A binder for this site on the DUF1569 domain-containing protein from Hymenobacteraceae has to cover a greasy helical surface while also accommodating neighboring loops rich in arginine and lysine. Variants of a 79-residue minibinder were each compared with the reference, the best design up to that point. All structures were modelled and all effects on binding were predicted from them, with nothing measured.

Target sequence: MSANFLTASDNDALCARIQQLRPDSVRHWGKMTASQMVVHCTDQLRVSRGEKAVNSTRLPGFIKPLVKWLVVSRLKAFKPGMRTLKELDAEAGMTPPTTFEADRDVLLGLLERDKYGPQGVEHPVFGHLTAQEFGEVTWKHLDHHLRQFGV

Starting binder: SPKMAKIKSLIRELIALLKELWAANAGEDPSAVDVFIELFEIFLENLDGEGEDEVIAILSYYVKRFRAIVEKVKREKAQ

A model of the two together, with the target as the first chain:
């Protein structure tokens, strides 16, 4: 079974890792500060929740199942230094950080499992994600960035 | 293996088709196309040989669909 932030054990482990972050945590790759990484992960969840729009794609909608299959089903881990969408890029459209503690608390709040139902989400890039698919891809993304900062 | 060679060929063709679509939209705001091209390049570099028949079927379907779209876009731009 792949790790899934919507299971109690995987959620508890992710939140414990997030609580180990410090504002001065040292990154292993990329250009983001720890504060920017926290907000980046929050914005990724906002996109999945329909709370932040993604307007940068010009590709046909029928490609969404292909991109979903590649990212959710085939890709085992995100690659260090991999490009992100403009709306999630700290140097472009990402939400600006506030204080580290406030931003971390927002992320932890959005990871509360009772905010998510069994119907899954409609993702603007991937199309429909089942609850399991959403839980697995979100875990993989969070795990990638936590490892980026040594936690 | 012949199946792995086919998969690599399909991925390379899909990347080329994405690049053609990007070229047809030159002068537009940078788009998710670069992100998608990078995803397929990562997939090409990390092929593990699992589910080869499924991979061939999926990629063949999308290459065919994408060829048609790229041809249509190019025809419309040439007018």
């Amino acid at each position: 079974m792949s790790a899934n932030f919507l299971t109690a054990s995987d959620n508890d482990a992710l939140c414990a890792r997030i609580q180990q972050l410090r504002p001065d945590s040292v990154r292993h790759w990329g250009k983001m500060t720890a504060s920017q990484m926290v907000v980046h992960c929050t914005d990724q969840l906002r996109v999945s929740r329909g709370e932040k729009a993604v307007n940068s794609t010009r590709l046909p909608g029928f490609i969404k199942p292909l991109v979903k299959w590649l990212v959710v089903s085939r890709l085992k881990a995100f690659k260090p230094g991999m490009r992100t969408l403009k709306e999630l890029d700290a140097e472009a459209g990402m939400t600006p950080p506030t204080t580290f503690e406030a931003d971390r608390d927002v992320l932890l709040g959005l990871l509360e499992r009772d905010k998510y139902g069994p119907q899954g989400v409609e993702h603007p890039v991937f199309g429909h994600l089942t609850a399991q698919e959403f839980g697995e891809v979100t875990w993989k993304h969070l795990d990638h960035h936590l490892r980026q900062f040594g936690v | 293996s012949p199946k792995m060679a086919k998969i690599k060929s399909l991925i390379r063709e899909l990347i080329a088709l994405l690049k053609e679509l990007w070229a047809a939209n030159a002068g537009e705001d940078p788009s998710a196309v670069d992100v998608f091209i990078e995803l397929f390049e990562i997939f090409l570099e990390n092929l593990d040989g699992e589910g080869e028949d499924e991979v061939i079927a999926i990629l063949s379907y999308y290459v065919k669909r994408f060829r048609a779209i790229v041809e249509k876009v190019k025809r419309e731009k040439a007018q």

## Asp29Thr and Leu59Lys

The binder's loop residue Asp29 formed a salt bridge with target Lys86, and its Leu59, in helix 3, grazed target Trp69. The double variant scored far below the starting design. It could not be placed reliably on the target, so neither mutation could be singled out.

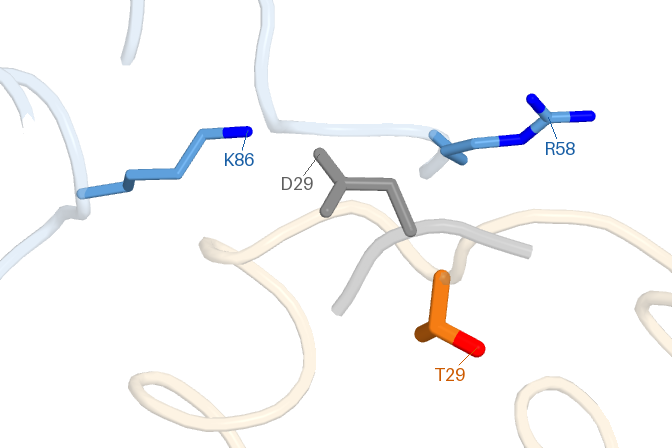
Asp29Thr laid onto the earlier pose near target Arg58 and Lys86, with the old side chain gray, the new one orange and target residues blue. These views use one predicted model apiece and draw its polar contacts as dashes; the text follows the consensus of the predictions, so the two can differ.

## Tyr62Gln

Tyr62, in binder helix 3, lay against target Phe62 and Leu66. Glutamine there was predicted to be very harmful. It kept Leu66 but lost Phe62, suggesting that ring-against-ring packing mattered.

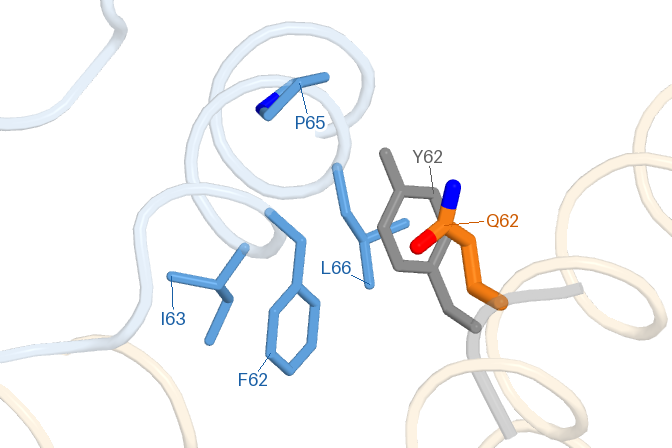
Tyr62Gln beside target Phe62, Ile63, Pro65 and Leu66.

## Ile42Gln

In binder helix 2, Ile42 touched target Lys79 and Met82. The variant came out ahead in the prediction and became the reference. Gln42 additionally reached target Leu75 and Phe78 and hydrogen-bonded to the backbone of Ala77 and Lys79. A polar side chain probably suited this loop's available backbone groups better than a hydrocarbon did.

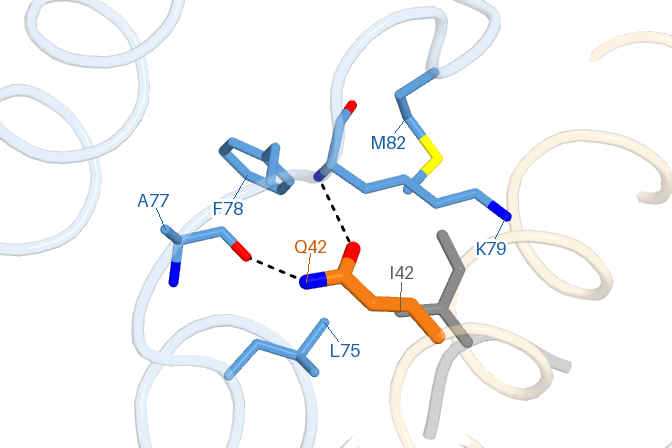
Ile42Gln with target Leu75, Ala77, Phe78, Lys79 and Met82.

## Gln42Asp

Aspartate replaced the glutamine that bonded to the target's loop backbone. The variant scored level with the reference, and Gln42 stayed. Asp42 touched only target Lys79 and Met82, without those hydrogen bonds, so polarity may have counted for more than any particular bond.

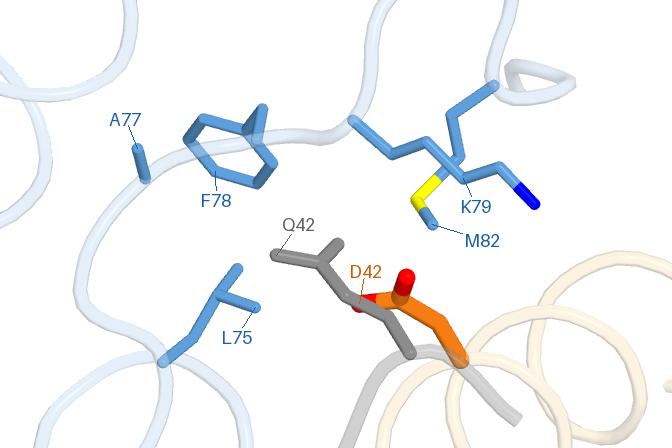
Gln42Asp near target Ala77, Lys79 and Met82.

## Leu18Gly and Glu45Arg

Binder Leu18 (helix 1) brushed target Ile63, and binder Glu45 (helix 2) brushed target Lys79. The variant was predicted to bind worse. Neither new residue held a steady contact, and binder Val35 and Phe36 lost some packing. Glycine may have loosened helix 1, or arginine may have been unwelcome near a lysine.

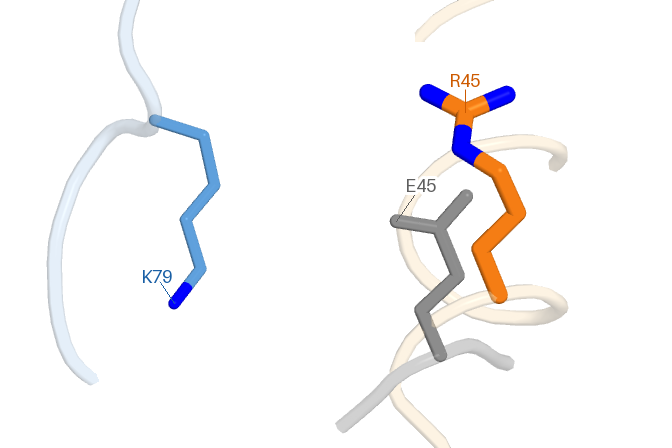
Glu45Arg near target Lys79.

## Gln42Met and Glu45Lys

Both binder positions faced target Lys79, with Gln42 bonding to its backbone and Glu45 just reaching it. Together the mutations came out behind in the prediction. Met42 packed against target Lys79 and Met82 as isoleucine had, while Lys45 found no lasting partner. Lost polarity, added positive charge or both could have been responsible.

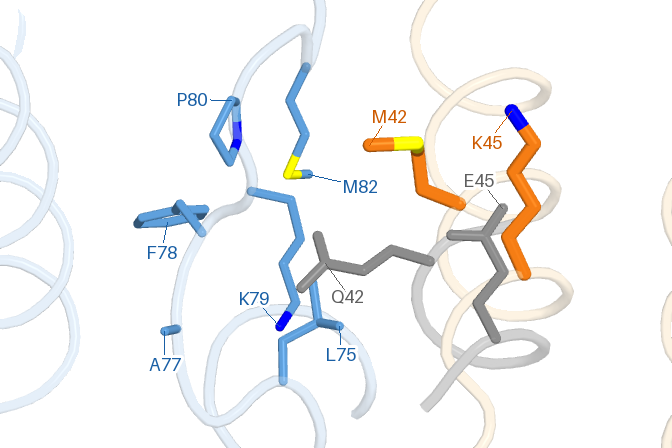
Gln42Met and Glu45Lys beside target Ala77, Phe78, Lys79 and Met82.

## Asp48Glu and Val55Leu

The binder's loop residue Asp48 made salt bridges to target Arg74 and Lys76, and its Val55 (helix 3) rested on target Trp69. This variant scored below the reference. Glu48 kept only the Lys76 bridge, Leu55 added contact with Arg74, and binder Glu50 lost its backbone hydrogen bond to that arginine. The larger side chains may have disturbed the arrangement around Arg74.

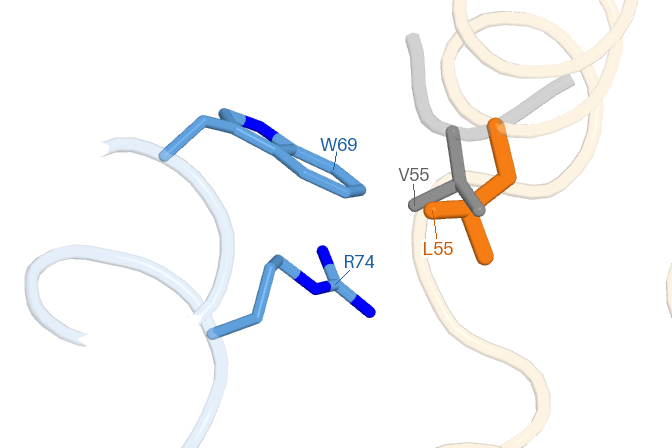
Val55Leu with target Trp69 and Arg74.

## Asp34Tyr and Ile58Met

Binder Asp34 (helix 2) formed a salt bridge with target Arg83, while binder Ile58 (helix 3) touched target Trp69. The pair was predicted to be harmless but was not kept. Both new side chains packed against the same partners, and a new hydrogen bond from binder Glu54 to Trp69 may have offset the lost salt bridge.

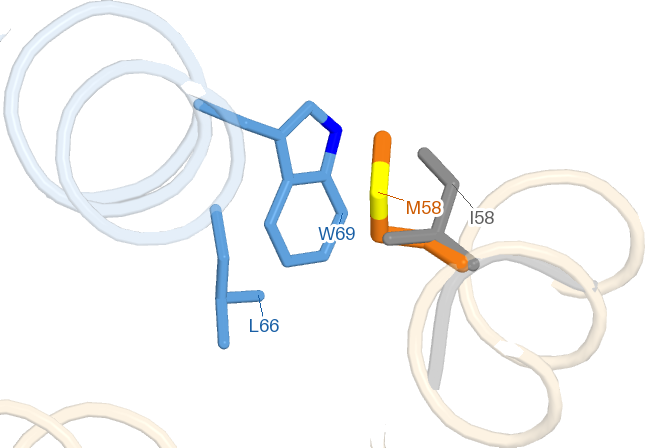
Ile58Met beside target Leu66 and Trp69.

## Gly51Leu

Gly51 sat in the binder loop between helices 2 and 3, with no stable hold on the target. With leucine, the design was predicted to bind far worse. Leu51 made no steady contact either, but other interactions disappeared, including the backbone bond from binder Glu50 to target Arg74. The loop probably needed a backbone conformation that glycine adopts easily.

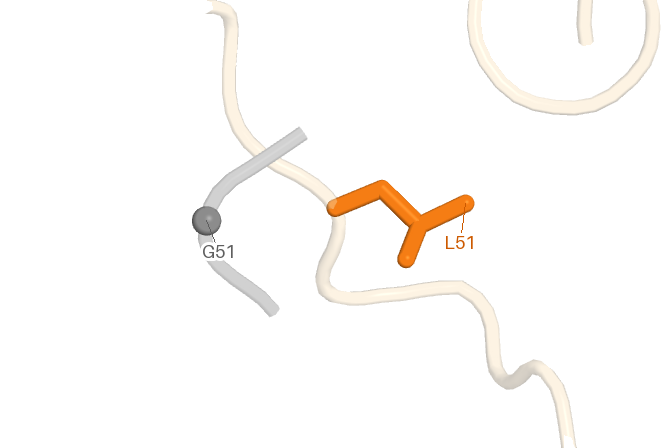
Gly51Leu, with the old binder laid onto the new pose and no target residue near enough to draw.

## Glu38Asp and Ile69His

Binder Glu38 (helix 2) touched target Met82 and held Arg83 by a salt bridge and a hydrogen bond to its backbone. Binder Ile69 (helix 3) met target Phe62. The variant scored above the reference, and both mutations were carried forward. Asp38 preserved glutamate's interactions, and His69 reached target Pro60 as well as Phe62. Either the shorter, less flexible acid or the ring's broader contact could explain the gain.

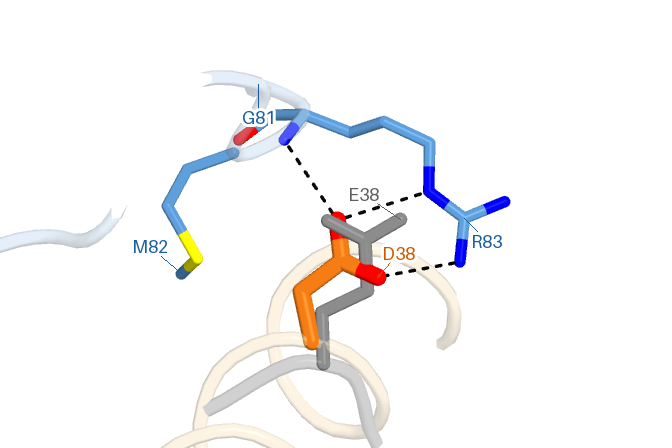
Glu38Asp with target Gly81, Met82 and Arg83.

## Leu21Thr and Arg65Val

Binder Leu21 (helix 1) skimmed target Leu59, and binder Arg65 (helix 3) lay against target Phe62. The prediction hardly moved, so the reference stood. Thr21 lightly touched target Pro60 and Val65 still met Phe62, suggesting that this contact needed no charge.

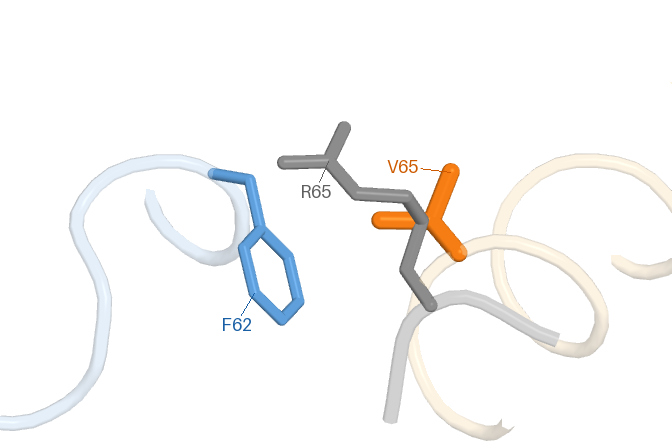
Arg65Val beside target Phe62.

## Asp38Leu

Binder Asp38 engaged both the charge and the backbone of target Arg83. Leucine in its place was predicted to be harmful. It still packed against target Met82 and Arg83 but could make neither polar interaction, which was the likely cost.

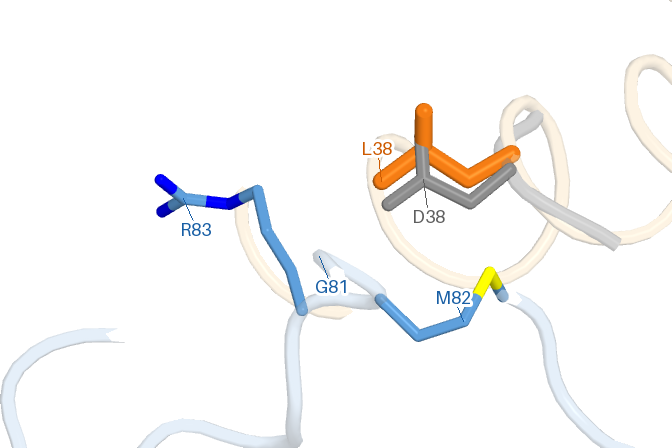
Asp38Leu near target Gly81, Met82 and Arg83.

## Leu14Ile and Phe43Trp

Binder Leu14 (helix 1) grazed target Leu66, while binder Phe43 (helix 2) sat among target Trp69, Leu70 and Arg74. The variant scored about the same as the reference and was set aside. Ile14 remained peripheral, and Trp43 kept those partners and also touched target Leu75. There was apparently room for a larger ring.

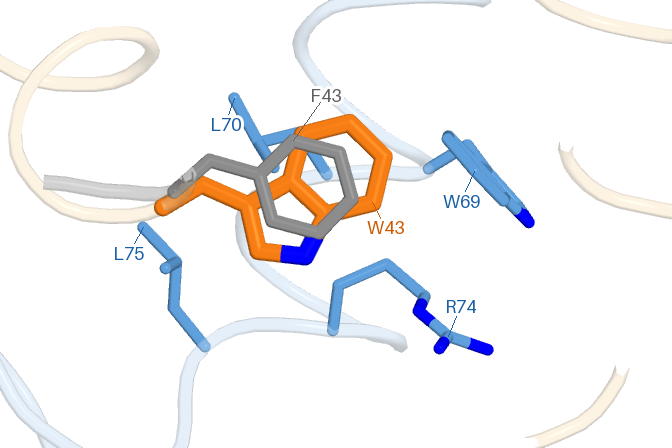
Phe43Trp among target Trp69, Leu70, Arg74 and Leu75.

## Pro30Asn and Phe36Val

Pro30, in a binder loop, had no regular partner, whereas Phe36 in helix 2 contacted target Leu59, Ile63, Val67 and Val125. This variant was predicted to bind better and became the reference. Asn30 brushed target Arg58, Val36 retained only Val67, and binder Phe66 gained target Pro60. These contacts did not readily explain the gain, which might have come from relieved crowding or a freer loop.

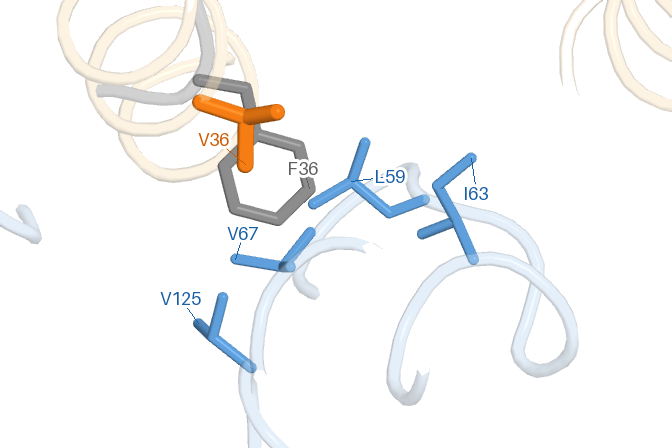
Phe36Val with target Leu59, Ile63, Val67 and Val125.

## Val36Ala and Arg65Lys

Binder Val36 and Arg65 touched target Val67 and Phe62, respectively. The mutations made no clear difference to the prediction and were not retained. Lys65 kept Phe62, while Ala36 lost steady contact with the target, implying that bulk at position 36 was dispensable.

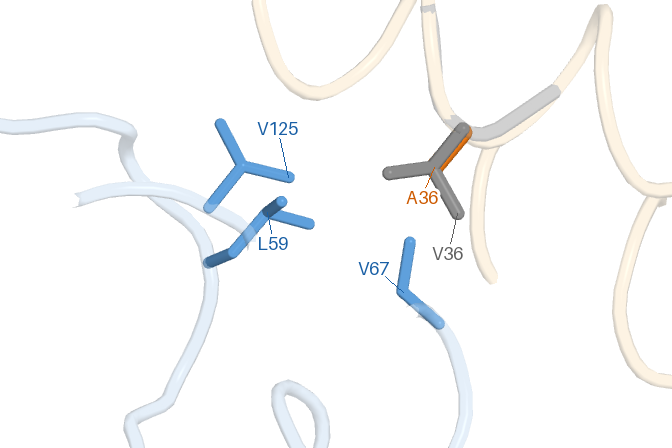
Val36Ala near target Leu59, Val67 and Val125.

## Phe43Ile

In this reference, binder Phe43 contacted target Trp69, Leu70, Arg74 and Leu75. Isoleucine came out behind in the prediction. It kept all but Trp69, which phenylalanine and tryptophan had both reached, so an aromatic ring probably served to span that gap.

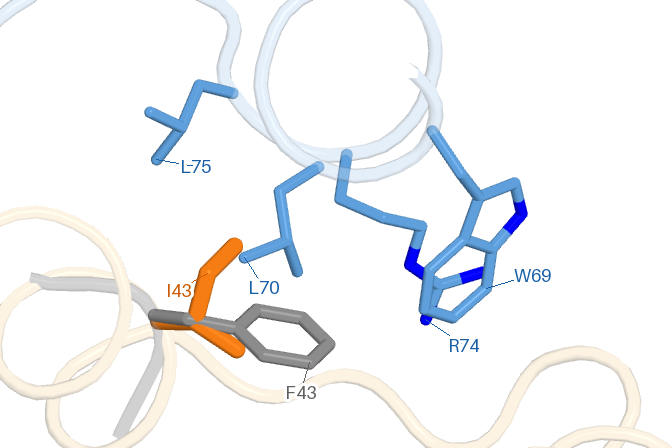
Phe43Ile among target Trp69, Leu70, Arg74 and Leu75.

## Ala32Leu

Ala32, early in binder helix 2, touched target Thr57. Leucine was predicted to be harmless, and the reference was unchanged. Leu32 instead reached target Ser56, Leu59, Leu85 and Val125, but wider contact there evidently added little.

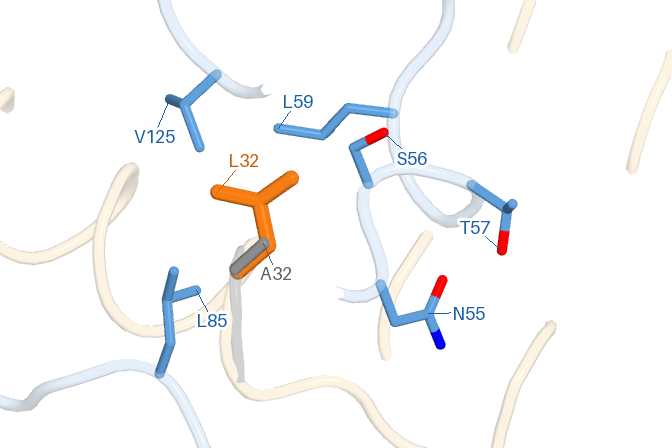
Ala32Leu with target Ser56, Thr57, Leu59, Leu85 and Val125.

## What the predictions favored

The best design overall carried Pro30Asn, Phe36Val, Glu38Asp, Ile42Gln and Ile69His. It was predicted to bind far better than the start, with a confidently modelled interface.

Final binder: SPKMAKIKSLIRELIALLKELWAANAGEDNSAVDVVIDLFEQFLENLDGEGEDEVIAILSYYVKRFRAHVEKVKREKAQ

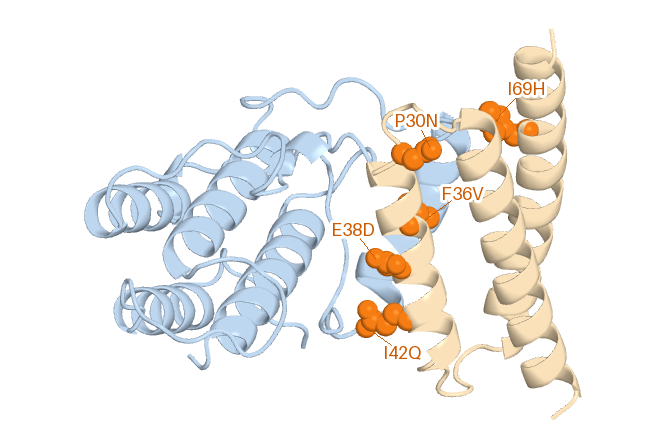
The final complex, with the target pale blue, the binder pale orange and side chains that differ from the start as orange spheres.

Binder helices 2 and 3 carried most of the interface. The predictions favored aromatic rings at binder positions 43 and 62, facing target Trp69 and Phe62. Binder Leu39, Phe40 and Phe66 added hydrophobic contact but were never varied. Along the target's basic loop, the preference was for an acid at binder position 38, facing Arg83, and a polar side chain at 42. Glycine was favored at binder position 51, in the loop that met target Arg74. A small side chain sufficed at binder position 36, while 32 and 65 were tolerant.

The predictions argued against removing those rings, putting hydrophobic residues at 38 or 42, or adding bulk at 51. Paired mutations gave less certain warnings against positive charge at binder positions 45 and 59, glycine at 18, loss of the acid at 29, and larger residues at 48 and 55.